# Antibody Fv design against an Hsp20/alpha crystallin family protein

Target, an Hsp20/alpha crystallin family protein from Chloroflexota: MIRSTRTHRPPTDVIELADKILVLVEIAGMQTEDLNISLHEKRLTISGRRKKPEHHQAAYHQLEIGFGDFKVELDLPWTIEKDDVTATYEAGLLAVELPRKTSRTIPIVDVSGDA

Starting Fv, with heavy (HC) and light (LC) chains each numbered sequentially: VH: QVQLQESGPGLVKPSETLSLTCTVSGGSISNDNARWGWIRQPPGKGLEWIGSIQYDGIKFYNPSLKSRVTISVDTSKNQFSLKMNSMTAADTAVYYCARNRRFPNPSDPGSTALAFDYWGQGTLVTVSS VL: QSALTQPPSVSGAPGQRVAISCTGSSANIGGGDSVHWYQQLPRTAPKLLIYGNSNRPSGVPDRFSGSQSGTSASLVITGLQPEDEADYFCQSFQNGVTYVVFGTGTKVTVL

Predicted structure:
């Protein structure tokens, strides 16, 4: 085996919607039960894995697919409501929805973290 | 050995709020491989998942119950809790807490299985005038 | 509520083989989510019996076996014993890992 075993970081979009943050991760072949989502303060971590297929008596000429563990870490500038985080996975696209408090800050009363 | 024990009132009046607590012993609620769940069973009927919580506060709810349910965690007490508003007679059930744990899957190495491995003994909650 | 469908009851004589089906869809079992099985003896809490389709936890007799194919799963009890009389539930995930779904339950009667 001539491949590196380092953790893969898949292509990821972060989209601000009116009442939620949508995180889209392109990760074909992920095992859904391996999905782990955690949020510590404002750091969102999404991790999981996709299993490398085994091929007996193979000669490998090109190895580019990032099998094994993957991880996405995001520092979110918004206040996230932790209720009812949802994840769906279809056709190699993982969609994680995080509810957020949508507020327009009155300068002296209420402030939410945007950036 | 991890053990879970439900506590709370066994009788709730219609329209009032149910409040239950699950105490975890023999292990820590601060477990990266676990979610802590509430499941109920009306008498003579099947199991219904209410919701789960991770120790970092991330919560997952049954969509059909979400509007009435709040689950919380107190890591300093090694406990997690259920509140369910607007109780009716249809909510009469045995309420279980359970650990939803990630296991290595021997049948598919490198994969995990997320199963409820430890359950409390359950507490009957009756909704009656 | 999307539940996994199980027969309401099955029965067998001691020593016989019984099978319990658990029928889902492409949105759960067919999407690659594992099936877990729980045994609930009368007036007790459920107990994990099979996890990850076919794995037995320590202490579960080998007369219990599980399998999965397509959108369905099966629990088989061979050498049926009187103490196997219980309710059995399958469980998987729907819409990814965030929504837990249980089967409708099967009462096993030992004749």
């Amino acid at each position: 085996m001539i491949r590196s075993t380092r953790t893969h970081r898949p292509p990821t979009d972060v989209i601000e919607l009116a009442d939620k943050i949508l995180v889209l991760v392109e990760i074909a072949g992920m095992q859904t039960e391996d999905l782990n989502i955690s949020l510590h303060e404002k750091r969102l971590t999404i991790s999981g894995r996709r299993k490398k297929p085994e091929h007996h008596q193979a000669a490998y000429h090109q190895l580019e697919i990032g099998f094994g563990d993957f991880k996405v870490e995001l520092d979110l500038p918004w206040t996230i409501e932790k209720d009812d985080v949802t994840a769906t996975y279809e056709a190699g696209l993982l969609a994680v929805e995080l509810p957020r408090k949508t507020s327009r800050t009155i300068p002296i009363v209420d402030v939410s973290g945007d950036a | 050995q991890v053990q879970l024990q439900e506590s709370g009132p066994g009788l709730v009046k219609p329209s009032e709020t149910l409040s239950l607590t699950c105490t975890v012993s023999g292990g820590s609620i601060s477990n990266d491989n676990a979610r802590w769940g509430w499941i109920r069973q009306p008498p003579g009927k099947g199991l219904e998942w209410i919701g789960s919580i991770q120790y970092d506060g991330i919560k997952f709810y049954n969509p059909s119950l979400k509007s009435r349910v709040t689950i919380s965690v107190d890591t300093s007490k090694n406990q997690f809790s259920l509140k369910m508003n607007s109780m009716t007679a249809a909510d009469t059930a045995v309420y279980y807490c359970a650990r939803n744990r990630r296991f290595p899957n021997p049948s598919d190495p490198g994969s995990t299985a997320l199963a409820f491995d430890y359950w409390g003994q359950g507490t009957l909650v009756t909704v009656s005038s | 509520q999307s539940a996994l469908t199980q027969p309401p009851s099955v029965s067998g004589a001691p020593g016989q083989r019984v099978a319990i089906s658990c029928t889902g869809s492409s949105a759960n079992i067919g999407g690659g989510d594992s099936v877990h099985w729980y045994q609930q003896l009368p007036r007790t809490a459920p107990k994990l019996l099979i996890y990850g389709n076919s794995n037995r936890p320590s202490g579960v007799p080998d007369r219990f076996s599980g399998s999965q194919s397509g959108t369905s799963a099966s629990l088989v009890i061979t050498g049926l014993q009187p103490e196997d009389e219980a309710d059995y539930f399958c469980q998987s995930f729907q819409n990814g890992v965030t929504y837990v779904v249980f089967g409708t339950g099967t009462k096993v009667t030992v004749l």

All structures and binding outcomes were computed rather than measured, reflecting how a structure prediction model judged each interface.

## Round 1: HC aspartate 56 to glutamine, lysine 59 to threonine

In CDR-H2, HC Asp56 hydrogen-bonded to target Leu39 and Lys82 and lay against His40, while HC Lys59 formed a salt bridge with target Asp83. The model rated the variant far less likely to bind, so the starting design remained the baseline. No reliable binding mode emerged, perhaps because threonine cannot pair charges and glutamine is longer than aspartate.

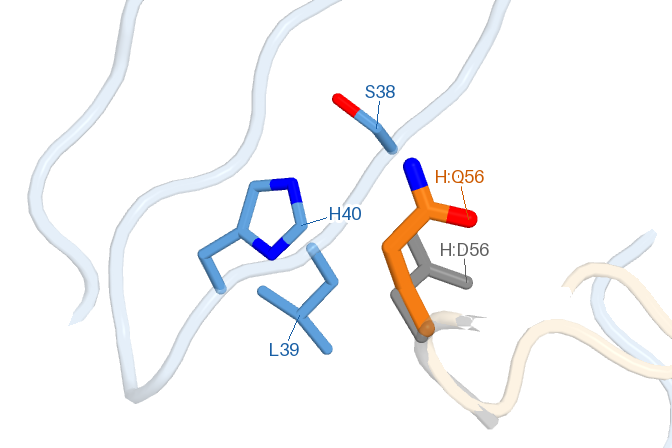
HC aspartate 56 to glutamine (old side chain gray, new orange), overlaid near target Ser38, Leu39 and His40 (blue). Each close-up shows one of several predicted models, with close polar atoms joined by dashes; the description keeps to bonds found in a majority of the models.

## Round 2: HC proline 106 to lysine, proline 109 to glutamate, threonine 112 to histidine; LC aspartate 33 to tyrosine

In CDR-H3, HC Pro106 had no consistent partner, the Pro109 backbone hydrogen-bonded to target Lys51, and HC Thr112 bonded to target Glu33 and Asp34. LC Asp33 in CDR-L1 bonded to target Thr32. This variant was predicted more likely to bind and became the baseline.

HC His112 both bonded to and packed against target Asp34. LC Tyr33 rested on target Thr32, which gained a backbone bond from LC Gly32. HC Lys106 and Glu109 made little contact, and HC Ser111 lost its bond to target Gln31. The two rings may have improved the fit, though neither was tested alone.

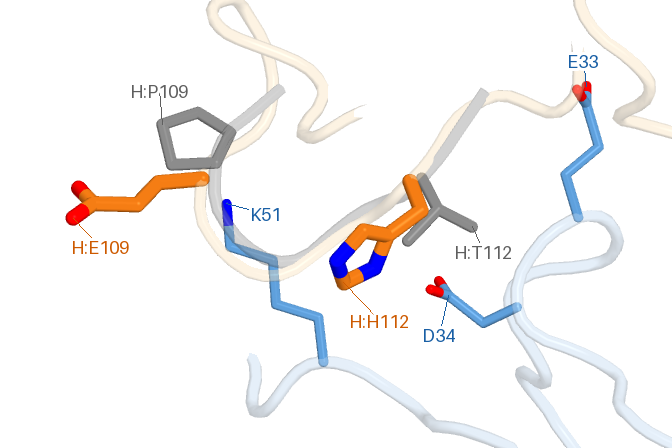
HC threonine 112 to histidine and proline 109 to glutamate, with target Glu33, Asp34 and Lys51.

## Round 3: HC aspartate 32 to glycine, glycine 57 to isoleucine

HC Asp32 (CDR-H1) grazed target Asn36, and HC Gly57 (CDR-H2) grazed target Lys82. Binding became much less likely, by the model, and the baseline stood. HC Gly32 had no consistent contact. HC Ile57 pressed against target Leu39, Lys82 and Val85, but the Fv shifted, losing contacts at HC 54–56. The added bulk may have displaced the loop.

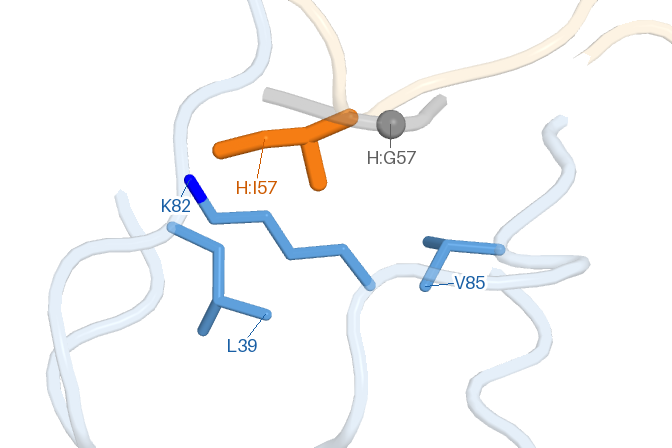
HC glycine 57 to isoleucine, overlaid near target Leu39, Lys82 and Val85.

## Round 4: HC histidine 112 to asparagine, alanine 113 to threonine, leucine 114 to tyrosine; LC histidine 36 to tyrosine

HC His112 held target Asp34. Target Glu33 brushed HC Ala113 and hydrogen-bonded to the HC Leu114 backbone and LC His36. The model judged the combination far less likely to bind, and it was dropped. HC Asn112 and LC Tyr36 preserved their hydrogen bonds, but the packing at HC 112 and the backbone bond at HC 114 disappeared. HC Arg102 also lost its bonds to the target backbone, suggesting a wider disturbance of CDR-H3.

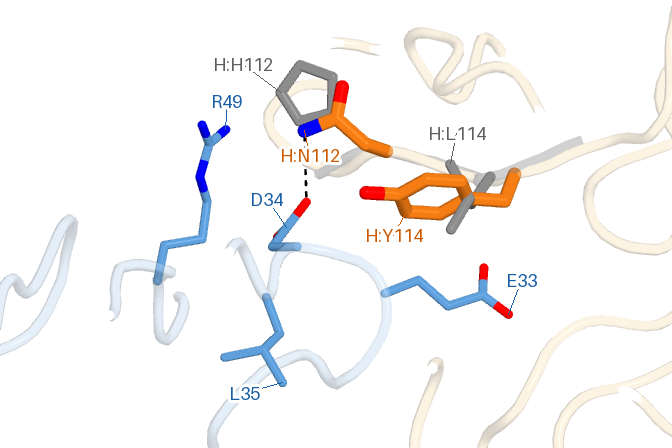
HC histidine 112 to asparagine and leucine 114 to tyrosine, with target Glu33, Asp34 and Leu35.

## Round 5: HC glutamine 54 to valine, glycine 57 to aspartate, phenylalanine 60 to leucine, tyrosine 61 to histidine

These CDR-H2 residues respectively hydrogen-bonded to the target's Ile37 backbone, skimmed Lys82, covered Val85, and contacted Asp83 and Asp84. With binding predicted to be much less likely, none of the mutations was kept. The model could not place the Fv reliably. Valine's side chain cannot hydrogen-bond, and the acidic target patch may have repelled the new aspartate.

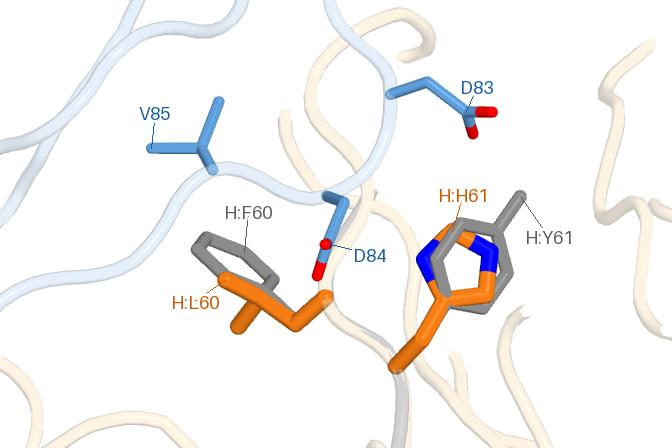
HC tyrosine 61 to histidine and phenylalanine 60 to leucine, overlaid near target Asp83, Asp84 and Val85.

## Round 6: HC aspartate 56 to arginine, phenylalanine 60 to isoleucine; LC tyrosine 33 to threonine, glycine 96 to phenylalanine

HC Asp56 engaged the target's Ser38–His40 strand, and HC Phe60 covered target Val85. LC Tyr33 lay against target Thr32, while LC Gly96 (CDR-L3) brushed target Leu35 and Ala87. The model found this set far less likely to bind, leaving the baseline unchanged. No dependable complex was predicted. Charge reversal, lost aromatic packing or crowding at LC 96 could each have contributed.

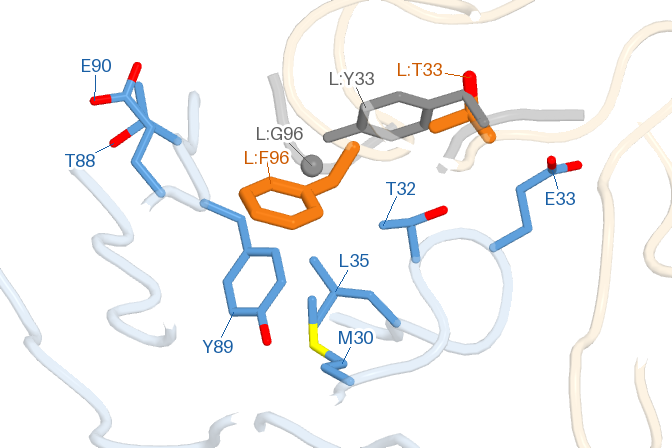
LC glycine 96 to phenylalanine and tyrosine 33 to threonine, overlaid near target Thr32, Leu35 and Tyr89.

## Round 7: HC leucine 114 to serine; LC threonine 98 to serine

The HC Leu114 backbone bonded to target Glu33, and LC Thr98 (CDR-L3) sat against target Thr86 and Ala87. The pair was computed to be much less likely to bind and was discarded. HC Ser114 kept the bond, but LC Ser98 only grazed target Thr88 and Tyr89, and the shifted Fv lost contacts with target Ser38 and His40. Threonine's methyl group may have helped keep the interface aligned.

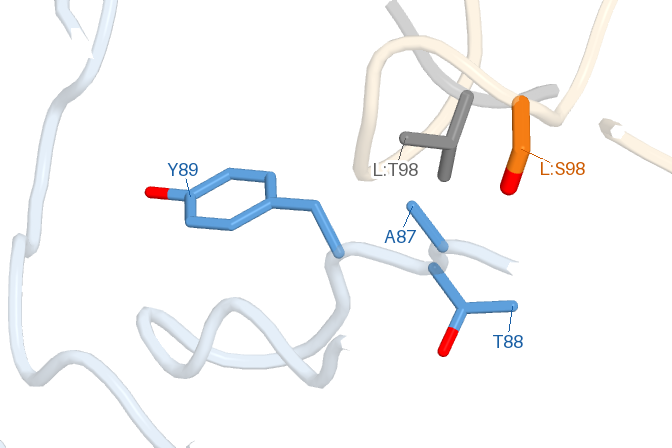
LC threonine 98 to serine, overlaid near target Ala87, Thr88 and Tyr89.

## Round 8: LC glycine 32 to lysine, serine 34 to alanine

In CDR-L1, the LC Gly32 backbone bonded to target Thr32, and LC Ser34 held target Glu33 through both backbone and hydroxyl. By the model, binding was far less likely, so the baseline held. The Fv's position was uncertain. Losing the hydroxyl probably mattered, and lysine may have disfavored a loop shape open to glycine.

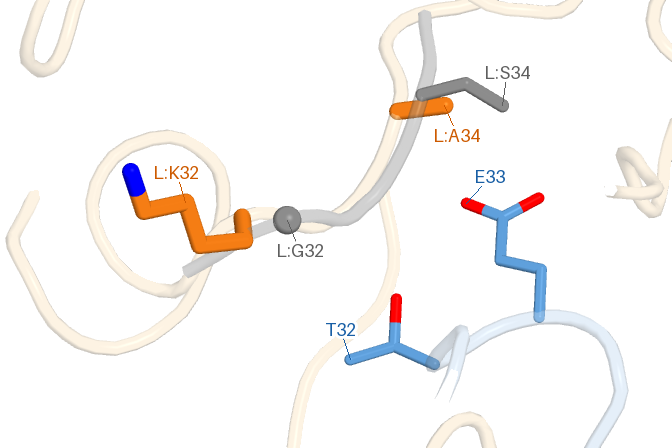
LC serine 34 to alanine and glycine 32 to lysine, with target Thr32 and Glu33.

## Round 9: HC glycine 110 to tyrosine; LC phenylalanine 93 to arginine

HC Gly110 (CDR-H3) made a backbone bond to target Arg49, and LC Phe93 (CDR-L3) flanked target Glu33. The mutations made binding much less likely in the model and were rejected. No trustworthy arrangement resulted. Tyrosine may have been too large, and a positive charge near target Glu33 did not rescue the pair.

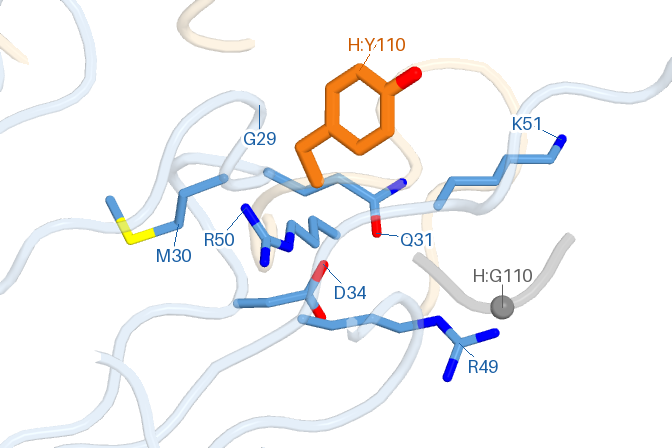
HC glycine 110 to tyrosine, overlaid near target Gln31, Asp34, Arg49 and Lys51.

## Round 10: HC phenylalanine 103 to leucine; LC valine 97 to isoleucine

HC Phe103 (CDR-H3) had no lasting target contact, while LC Val97 (CDR-L3) leaned on target Glu33. The model rated this variant more likely to bind, making it the new baseline. LC Ile97 also reached target Leu35, and HC Arg102 and Leu114 gained packing against target Asn36 and Glu33, respectively. The extra carbon may have filled a gap, or HC Leu103, still without a steady partner, may have adjusted its loop.

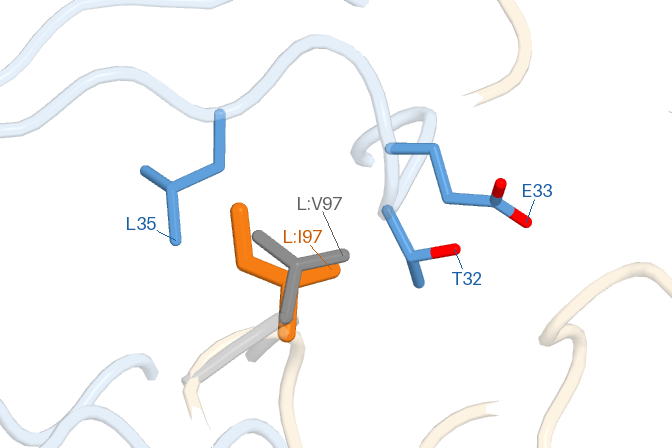
LC valine 97 to isoleucine, with target Thr32, Glu33 and Leu35.

## Round 11: HC aspartate 32 to valine, arginine 102 to lysine

HC Asp32 skimmed target Asn36. HC Arg102 (CDR-H3) bonded to the backbone of target Glu33 and Leu35 and lay along Asp34 and Asn36. Predicted far less likely to bind, the variant was set aside. HC Val32 remained peripheral. HC Lys102 bonded to the backbone of target Asp34 and Leu35 but lost the Glu33 bond and Asn36 packing. Arginine's broad guanidinium probably spanned this stretch better, although HC 32 may also have mattered.

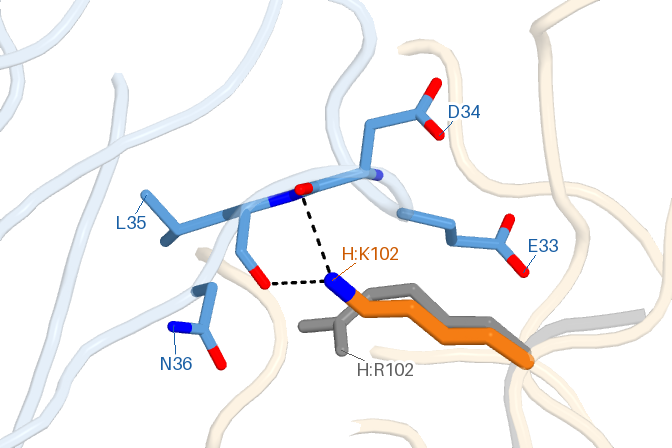
HC arginine 102 to lysine, with target Glu33 through Asn36.

## Round 12: HC alanine 113 to aspartate; LC threonine 98 to arginine

HC Ala113 lightly touched target Glu33. LC Thr98 fitted against target Thr86 and Ala87, bonding to the latter's backbone. The modelled likelihood of binding fell sharply, and the baseline stayed. The prediction gave no clear complex. Aspartate may have repelled target Glu33, and arginine may have been too long to lie against the strand.

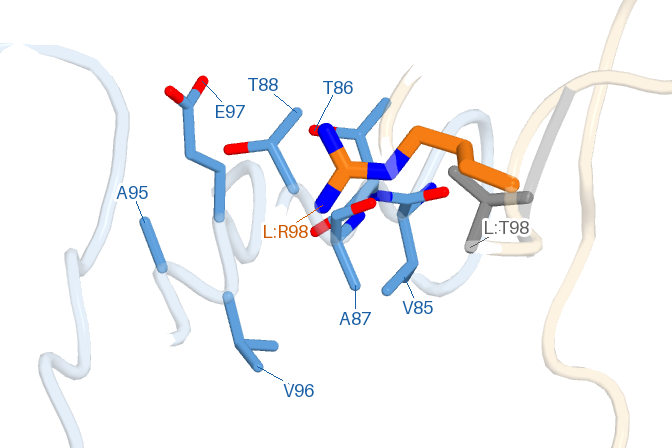
LC threonine 98 to arginine, overlaid near target Thr86, Ala87 and Thr88.

## Round 13: HC aspartate 56 to isoleucine; LC serine 34 to tyrosine

HC Asp56 bonded to the target's Leu39 backbone between Ser38 and His40, and LC Ser34 bonded to target Glu33. The model considered the result much less likely to bind, and neither mutation was retained. Its contacts could not be assigned with confidence. Isoleucine's side chain cannot accept a hydrogen bond, and tyrosine probably put its hydroxyl too far out to replace serine's.

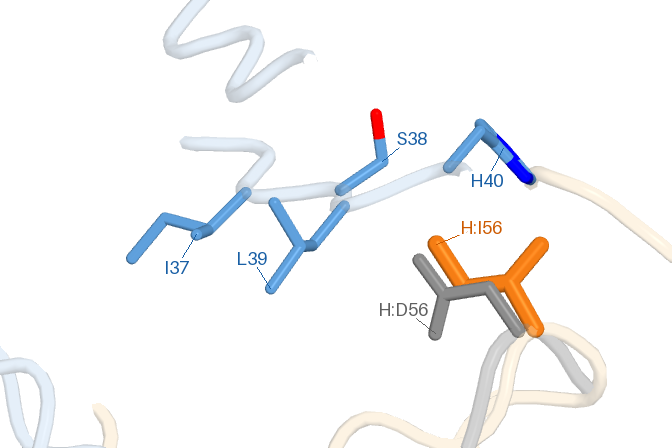
HC aspartate 56 to isoleucine, overlaid near target Ile37 through His40.

## Round 14: HC tyrosine 55 to histidine; LC isoleucine 97 to valine

HC Tyr55 (CDR-H2) rested on target His40, and LC Ile97 on target Glu33 and Leu35. The variant was about as likely to bind, by the model, and the baseline was kept. HC His55 had no steady contact, while LC Val97 retained both partners. This suggested that the tyrosine contact was dispensable and that isoleucine alone might not explain round 10.

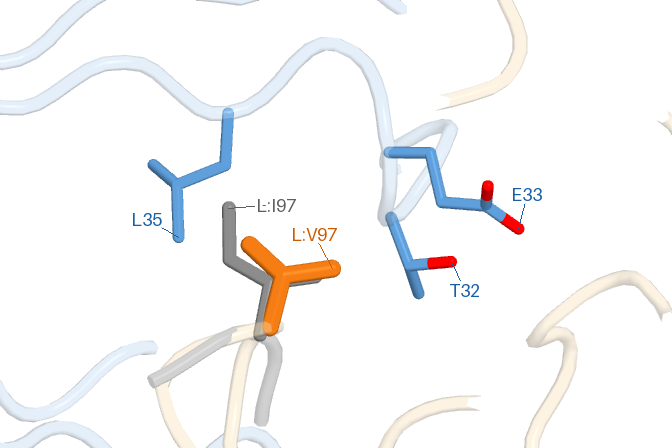
LC isoleucine 97 to valine, with target Thr32, Glu33 and Leu35.

## Final design and what the predictions favored

The best design combined the mutations of rounds 2 and 10. The model rated it far more likely to bind than the start, with moderate confidence in its interface.

Final sequence: VH: QVQLQESGPGLVKPSETLSLTCTVSGGSISNDNARWGWIRQPPGKGLEWIGSIQYDGIKFYNPSLKSRVTISVDTSKNQFSLKMNSMTAADTAVYYCARNRRLPNKSDEGSHALAFDYWGQGTLVTVSS VL: QSALTQPPSVSGAPGQRVAISCTGSSANIGGGYSVHWYQQLPRTAPKLLIYGNSNRPSGVPDRFSGSQSGTSASLVITGLQPEDEADYFCQSFQNGITYVVFGTGTKVTVL

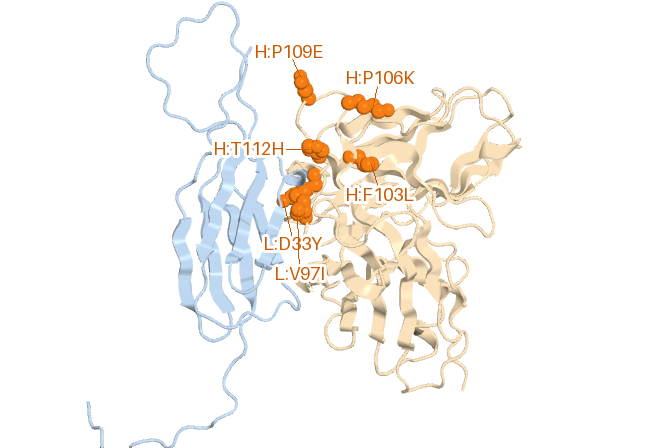
The final complex, with the target pale blue, the Fv pale orange and mutated side chains as orange spheres.

Because mutations always came in groups, preferences at single positions remained inferences. Around target Thr32–Asn36, the predictions favored hydrogen-bond donors backed by close packing: arginine at HC 102, histidine at HC 112, a small hydroxyl at LC 34, aromatic rings at LC 33 and 93, and isoleucine or valine at LC 97.

Along target Ile37–His40, they favored polar side chains able to bond to the backbone, namely HC Gln54 and Asp56. Target Lys82–Ala87 was matched by positive charges at HC 59 and 66 facing its aspartates, hydrophobic HC Ile58 and Phe60 over its valine, and compact LC Thr98.

The predictions argued against combinations that replaced HC Asp56, added acid near the target's acidic residues, or enlarged the glycines at HC 57 and 110 and LC 32 and 96.